Engineer: What are we starting from, and how does it sit on the target?

Analyst: The target is a bacterial protein, excinuclease ABC subunit C, or possibly one domain of it, and the binder is a 92-residue minibinder. Everything here is computed, structures and outcomes alike; nothing has been measured.

Target sequence: MQRSVNISQPEKSVSDNQRHPLLSDNDINTILVNGAQMSLSKLKRARSFNARIYYYAEIGVYLEVSLSRGAGITDATREQLQQIHKDATHIHMNANKRLALKS

Starting binder sequence: SELEELLKNLGNMSLSEIIEIIDEIVESKEELDEFVKVLVPSQVKKEAKKGNAKKIYKYIDFRAIAKVFISFMPDLEDIKKKIKEELKAIEQ

Computed backbone of the complex, before any changes:
Amino acid sequence: MQRSVNISQPEKSVSDNQRHPLLSDNDINTILVNGAQMSLSKLKRARSFNARIYYYAEIGVYLEVSLSRGAGITDATREQLQQIHKDATHIHMNANKRLALKS
Amino acid sequence: SELEELLKNLGNMSLSEIIEIIDEIVESKEELDEFVKVLVPSQVKKEAKKGNAKKIYKYIDFRAIAKVFISFMPDLEDIKKKIKEELKAIEQ
């Protein structure tokens, strides 16, 4: 293996599998999972129909983006997002059933 | 269709090109939803390569609010106006 790739520069753009930020929020998998988890928490606490619609949609978007291949998004991340979305769907459907019964 | 060909190249498009597609090519709520649905993952991947977490979250938010606009507003031109405003805000 050659160490010829632009050694004169810090390895920001080259593979840094040996040197990496230990606490980086730039990892796409972390960004997607953390964002979806935050939206799920907000969905659970939402007090209005409009807020529930928005946070449920937001969780769906995290999953939607993860289904696109590339950018280092892993199957483990897709599985986590699918579970988060499944949990969100249960919350959303239960809220809709209660609304329909009251009408 | 013309929209289908443009969707293949979204990652290379500027904001002004994206806005032009919305204005000139998109003719229905269904087409607008499909365009935004494909646009957002391409932009998220672009911003992920730059390490720009803030814009990734902004594009996620944009897709979610666009879904709400498309679902609940009756007039396509009003929806387009709102969506363009949200897109421009991401780049500010």

The binder docks mainly through its helices 3 and 4. On helix 4, Ile56, Tyr57 and Ile60 lie over a greasy stretch of the target that includes Ile28, Ile31, Val61, Tyr62 and Val65. The binder's Arg63 pairs with the target's Glu64. On helix 3, Pro41 and Val44 rest against the target's Val65, while Lys45 reaches the loop at Ser68, Arg69 and Ala71.

Engineer: Round 1 is Ala48→Asp + Tyr57→Met, one substitution on helix 3 and one on helix 4. How does the pair fare?

Analyst: Predicted affinity is far lower, so the starting design stays the best design so far. Ala48 had rested on the target's Ile28. Tyr57 had covered Ile31 and Tyr62 and hydrogen-bonded to the backbone of Ile31. The model can't place the variant with confidence, so its new contacts can't be read. Asp probably puts a charge against a nonpolar neighbor, and Met can't make Tyr's hydrogen bond, but the pair doesn't show which change matters more.

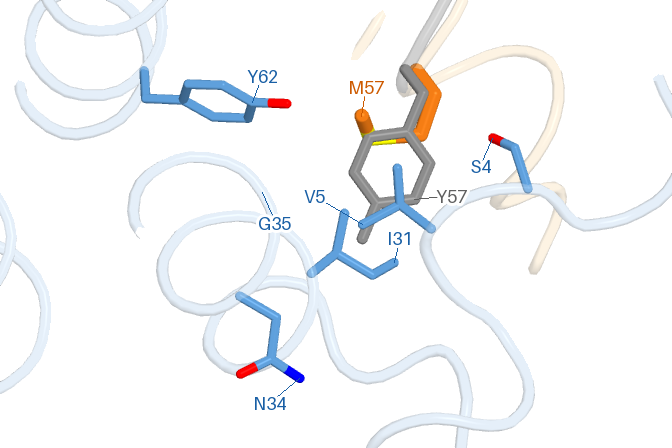
Close-up of Tyr57→Met, old side chain gray and new one orange, with target residues including Ile31, Asn34, Gly35 and Tyr62 in blue. In every panel, a dashed line is a polar contact in that particular model; only those that persist from model to model count as bonds in the text.

Engineer: Round 2 is Lys37→Ser, near the start of the helix 3 contact surface. What does it do?

Analyst: It is predicted to strengthen binding, and it becomes the best design so far. Lys37 had lain along the target's Glu64, and the much shorter Ser37 only grazes that residue. Since Lys and Glu carry opposite charges, losing that contact might be expected to hurt. The contacts don't explain the gain.

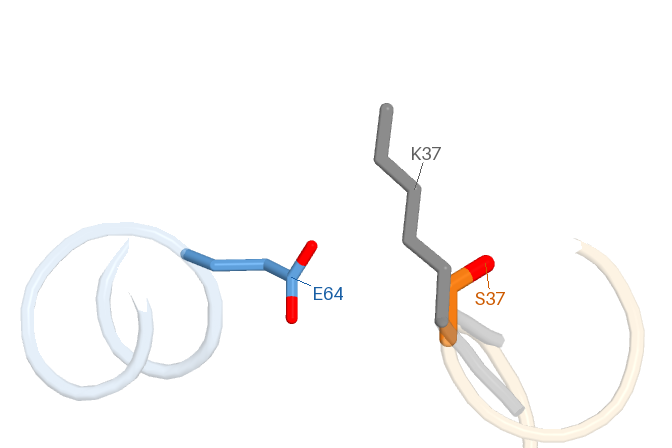
Close-up of Lys37→Ser with the target's Glu64.

Engineer: Round 3 is Ile60→Met, in the middle of helix 4. Both side chains are nonpolar. Does the swap matter?

Analyst: A great deal, by the model: the variant is much less likely to bind, and it isn't carried forward. Yet Met60 touches the same three target residues as Ile60 did, namely Val61, Tyr62 and Val65. The contact list therefore can't account for the drop. Met is more flexible than Ile, so it may fill the same space less firmly, but that is only an inference.

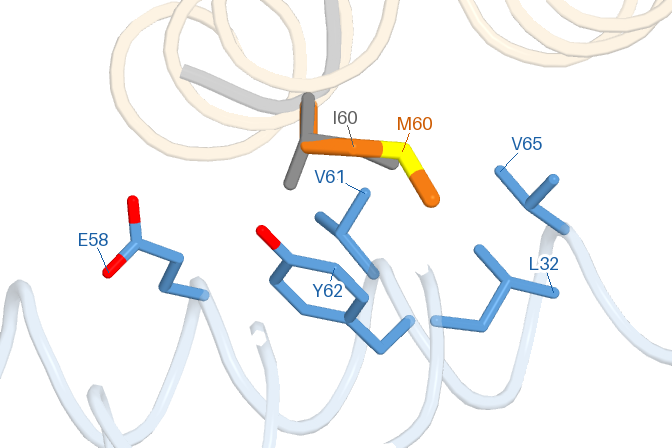
Close-up of Ile60→Met with target residues including Leu32, Glu58, Val61, Tyr62 and Val65.

Engineer: Round 4 makes the same kind of swap one turn earlier on helix 4, Ile56→Met. Same question.

Analyst: This variant scores far below the best design so far, which stands. Ile56 had nestled against the target's Ile28 and Ile31. With Met56 the modelled placement becomes unreliable, so no replacement contacts can be described. As at position 60, the likely reading is that a stiff, branched side chain suits this nonpolar patch better than a floppy one.

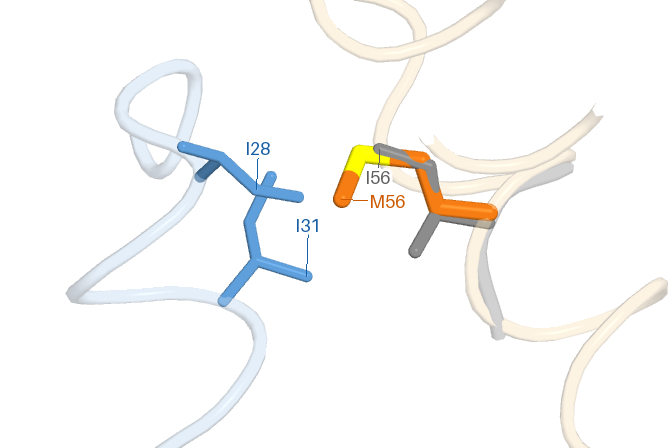
Close-up of Ile56→Met, the variant laid onto the earlier design's pose, with the target's Ile28 and Ile31.

Engineer: Round 5 is Asp33→Arg, at the start of helix 3. That swaps a negative charge for a positive one. What happens?

Analyst: The substitution is predicted to destabilize the complex badly, and the best design so far is kept. Asp33 had no steady contact with the target, and the variant has no trustworthy placement. The contacts give no reason for the loss.

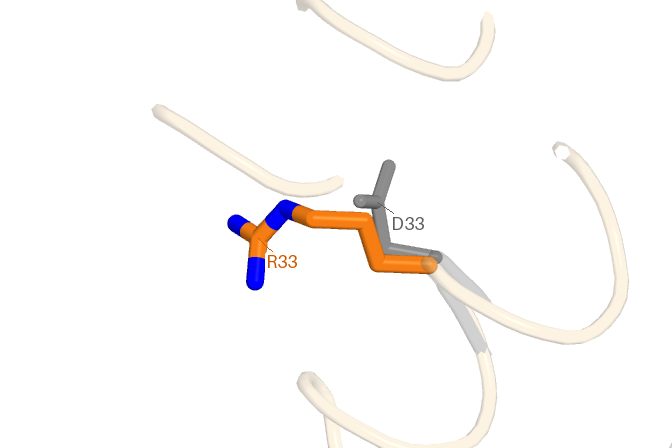
Close-up of Asp33→Arg, the variant laid onto the earlier design's pose, with no target residue close enough to be drawn.

Engineer: Round 6 returns to helix 4 with Tyr57→His, this time alone. Can His stand in for Tyr?

Analyst: Not fully, by the prediction: binding is expected to be weaker, and the variant is dropped. His57 still lies against the target's Ile31 and gains a hydrogen bond to Tyr62. It gives up Tyr57's hydrogen bond to the backbone of Ile31, and Pro41 loses its touch on Val65. One likely reason is that the smaller, more polar His ring covers this nonpolar surface less well.

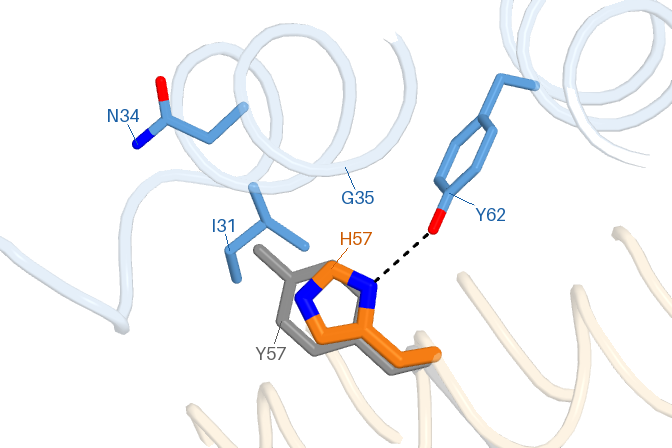
Close-up of Tyr57→His with the target's Ile31, Asn34, Gly35 and Tyr62.

Engineer: Round 7 pairs Val40→Gln on helix 3 with Gly51→Leu, in the loop before helix 4. Val40→Gln + Gly51→Leu: what is the verdict?

Analyst: Predicted affinity falls steeply, so neither change is kept. Both original residues sat at the margin, Val40 skimming the target's Val65 and Gly51 skimming Asn26. The model doesn't settle on a dependable pose for the variant. Leu is far bulkier than Gly and might crowd the loop, but the two changes came together and the blame can't be divided.

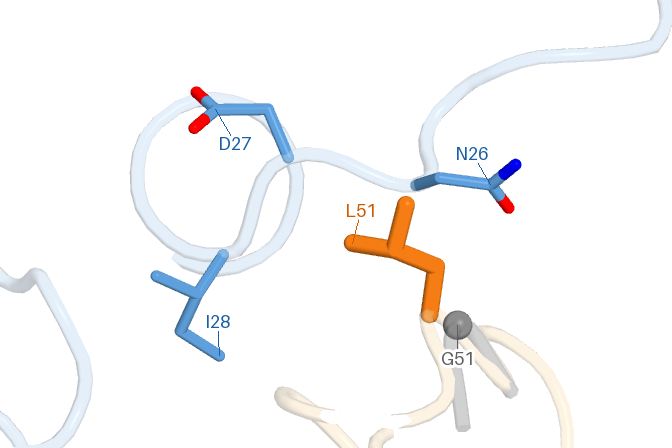
Close-up of Gly51→Leu, the variant laid onto the earlier design's pose, with the target's Asn26, Asp27 and Ile28.

Engineer: Round 8 is Arg63→Tyr on helix 4. Can an aromatic side chain replace a charged one here?

Analyst: It is predicted to weaken binding, so Arg63 stays. Arg63 had rested on the target's Val61 and formed a salt bridge with Glu64. Tyr63 keeps Val61 and hydrogen-bonds to Glu64, but it is uncharged. The binder's Lys67 moves in with its own salt bridge to Glu64, while Pro41 loses Val65. The likely lesson is that Arg's charge is worth more here than Tyr's ring, even with Lys67 helping.

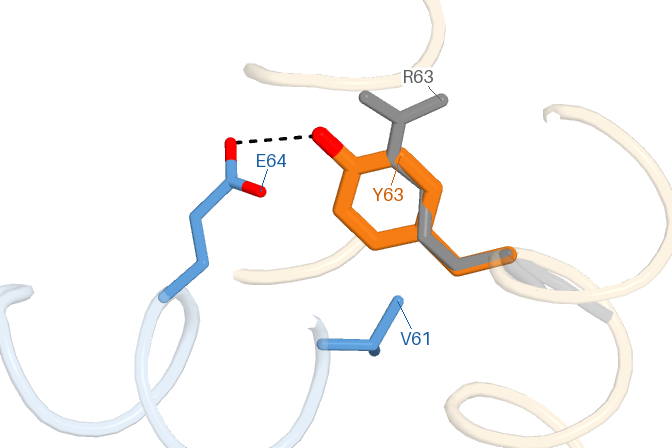
Close-up of Arg63→Tyr with the target's Val61 and Glu64.

Engineer: Round 9 is Ser71→Leu, near the end of helix 4. What does the model say?

Analyst: The variant scores above the best design so far and replaces it. Neither Ser71 nor Leu71 has a steady contact with the target, so the interface offers no explanation. An effect within the binder itself is possible, but the contacts can't show one.

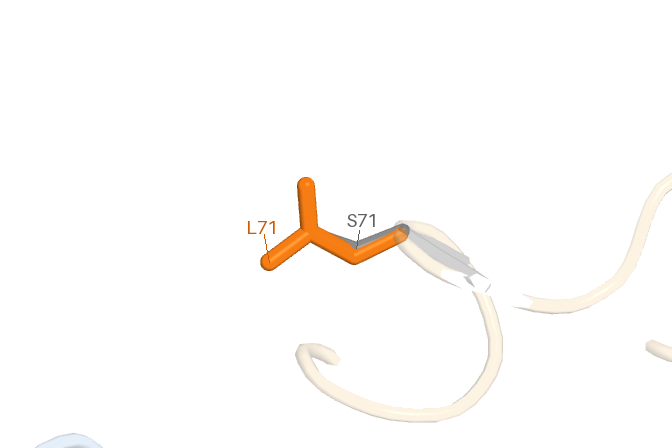
Close-up of Ser71→Leu, the old binder laid onto the new pose, with no target residue close enough to be drawn.

Engineer: Round 10 tries Asp33→Arg again, now in a binder that carries Ser37 and Leu71. Does the new background change the answer?

Analyst: No. The variant is again much less likely to bind, by the model, and the best design so far is unchanged. Asp33 still has no steady target contact, and Arg33 again leaves the pose uncertain. The cause remains unexplained, but the penalty appears in both backgrounds.

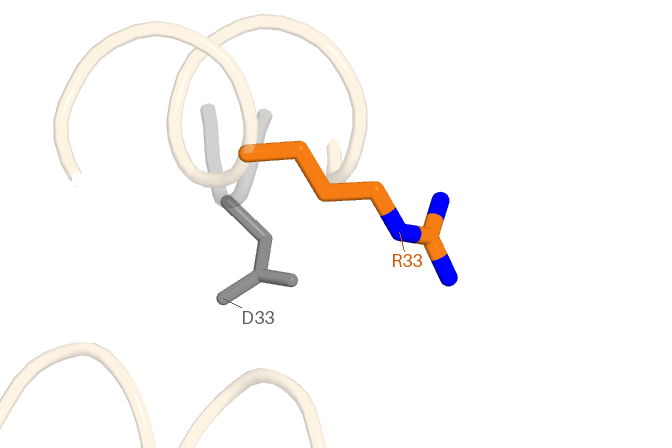
Close-up of Asp33→Arg in the newer background, with no target residue close enough to be drawn.

Engineer: Round 11 changes two helix 3 residues that face the target's loop: Pro41→Ile + Lys45→His. How do they do together?

Analyst: Together they are predicted to strengthen binding by a large margin, and this becomes the best design so far. Pro41 had touched only the target's Val65, whereas Ile41 reaches both Val65 and Ser68. Lys45 had hydrogen-bonded to the backbone of Arg69 and rested on Ala71. His45 instead hydrogen-bonds to Ser68 and lies against Gly70 and Ala71. The whole pose shifts, and Ser37 now hydrogen-bonds to Glu64. Fuller contact with the loop probably helps, but the credit belongs to the pair, since neither change was tried alone.

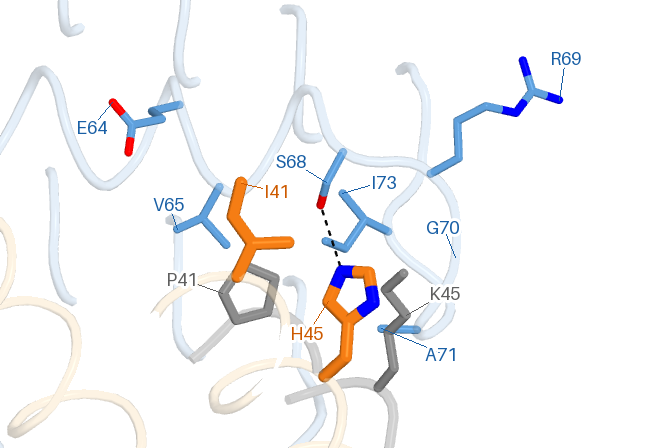
Close-up of Pro41→Ile and Lys45→His with target residues including Glu64, Val65, Ser68, Arg69, Gly70 and Ala71.

Engineer: Round 12 revisits position 37 with Ser37→Tyr. Is a large aromatic side chain any better there?

Analyst: Predicted affinity is essentially unchanged, so Ser37 stays. Tyr37 lies against the target's Glu64 in place of Ser37's hydrogen bond. Elsewhere Tyr57 picks up Gly35 and Ile60 loses Val65. These exchanges seem to balance out, which suggests that position 37 tolerates quite different uncharged side chains.

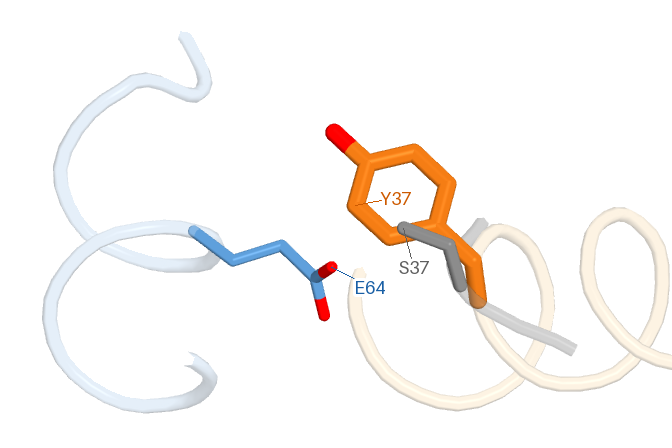
Close-up of Ser37→Tyr with the target's Glu64.

Engineer: Round 13 moves to helix 5 with Glu86→Tyr. Does anything change?

Analyst: Nothing meaningful: the variant scores level with the best design so far and isn't adopted. Neither side chain holds a steady contact with the target, which fits the flat result.

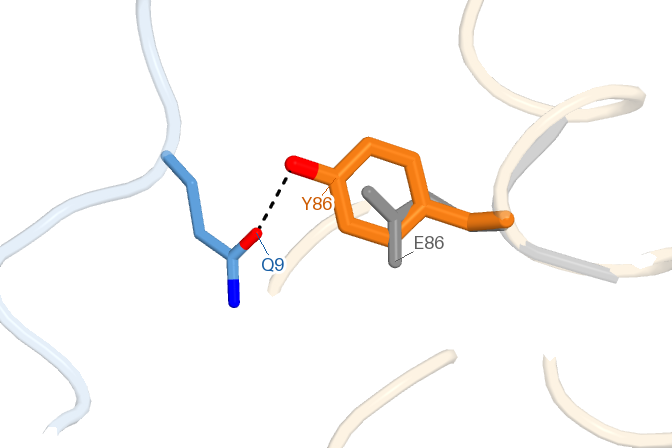
Close-up of Glu86→Tyr, the old binder laid onto the new pose, with the target's Gln9.

Engineer: Round 14 replaces two small residues with long, charged ones: Ala48→Arg + Ala53→Lys. Do the longer side chains pay off?

Analyst: They are predicted to weaken binding, and both alanines stay. The new side chains do find partners. Arg48 keeps the target's Ile28 and hydrogen-bonds to the backbone of Ala71, while Lys53 keeps Ile31 and forms a salt bridge with Asp25. Meanwhile Ile41 loses Ser68, Val44 loses Val65 and His45 loses Gly70. The added bulk probably disturbs the neighboring fit, though the pair can't show which residue is responsible.

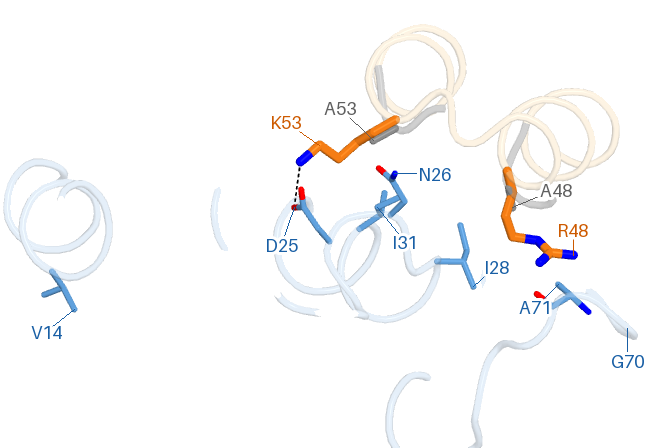
Close-up of Ala48→Arg and Ala53→Lys with target residues including Asp25, Ile28, Ile31, Gly70 and Ala71.

Engineer: Round 15 is Val44→Lys + Val68→Ile, on helices 3 and 4. What does the model make of it?

Analyst: Predicted affinity is far lower, and the best design so far holds. Val44 had pressed against the target's Val65, and Val68 had only light contact with Ile53, Tyr54 and Ala57. The variant can't be placed reliably. Lys44 would bring a charge to a nonpolar contact, which makes it the likelier culprit, but the pairing leaves that unproven.

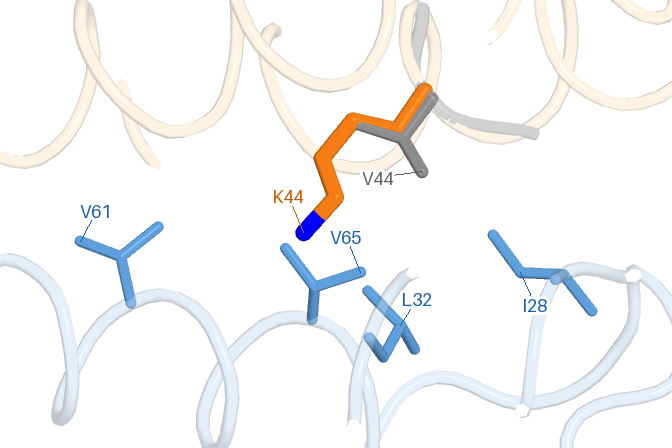
Close-up of Val44→Lys, the variant laid onto the earlier design's pose, with the target's Ile28, Leu32, Val61 and Val65.

Engineer: Round 16 is Phe72→Ile, near the end of helix 4. Does the aromatic ring matter?

Analyst: Hardly, by the prediction: binding is about as likely as before, and Phe72 is retained. Phe72 had covered the target's Phe49 and Ile53, and Ile72 holds no steady contact. Tyr57 gains Gly35, while Ile60 loses Val65. The contacts at position 72 therefore seem to contribute little.

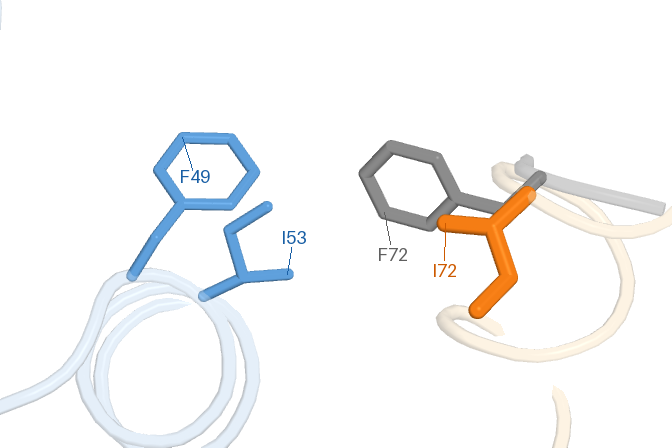
Close-up of Phe72→Ile with the target's Phe49 and Ile53.

Engineer: Round 17 is His45→Trp, back on helix 3 beside the loop. Is a larger ring an improvement?

Analyst: The model says it is less likely to bind, so His45 remains. Trp45 keeps the hydrogen bond to the target's Ser68 and the contact with Ala71, and it also leans on Ser68, but it loses Gly70. Ile60 loses Val65 too, though the same loss accompanied unchanged predictions in rounds 12 and 16, so it is a weak explanation. Trp may simply be too bulky for this spot.

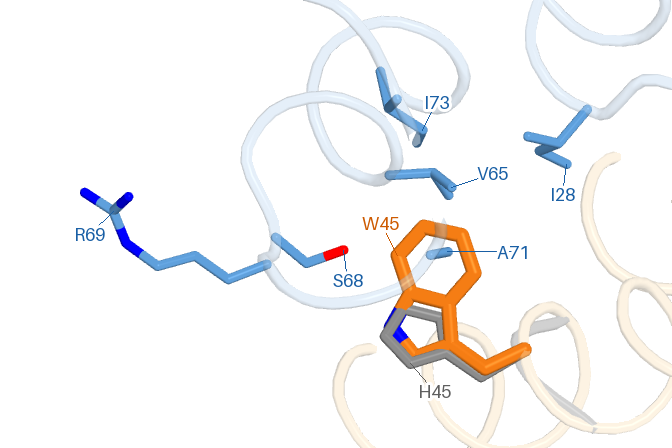
Close-up of His45→Trp, the old binder laid onto the new pose, with target residues including Val65, Ser68, Arg69 and Ala71.

Engineer: Which design stands at the end?

Analyst: The one from round 11. It carries Lys37→Ser, Pro41→Ile, Lys45→His and Ser71→Leu, and its predicted affinity is far higher than the starting design's.

Final binder sequence: SELEELLKNLGNMSLSEIIEIIDEIVESKEELDEFVSVLVISQVHKEAKKGNAKKIYKYIDFRAIAKVFILFMPDLEDIKKKIKEELKAIEQ

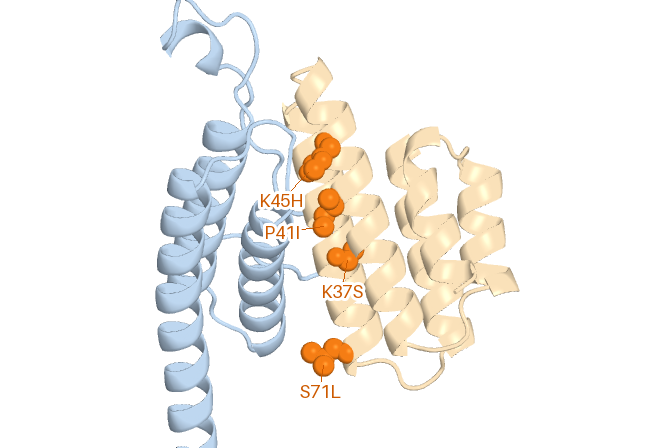
The whole final complex, target pale blue and binder pale orange, with the side chains that differ from the start as orange spheres.

Engineer: So what does this target want from a binder?

Analyst: The predictions favor a nonpolar core on helix 4, with Ile at 56 and 60 facing the target's Ile28, Ile31, Val61, Tyr62 and Val65. Met is strongly disfavored at both positions. Tyr57 suits its place by combining an aromatic ring with a hydrogen bond to the backbone of Ile31, and His is a weaker substitute. Arg63 should keep its positive charge opposite Glu64.

On helix 3, the predictions favor Ile41 and His45 together against the Val65-to-Ala71 stretch, with Trp45 a step down. At 37, Ser is favored over Lys, and Tyr does about as well as Ser. Small alanines at 48 and 53 and a nonpolar Val44 look worth keeping, though the evidence there comes from paired substitutions.

Avoid Arg at 33, which fails in both backgrounds for no visible reason. Leu71 helps without touching the target, while 72 and 86 tolerate the changes tried. A new contact isn't a gain in itself: rounds 8 and 14 both add contacts and are still predicted to bind less well.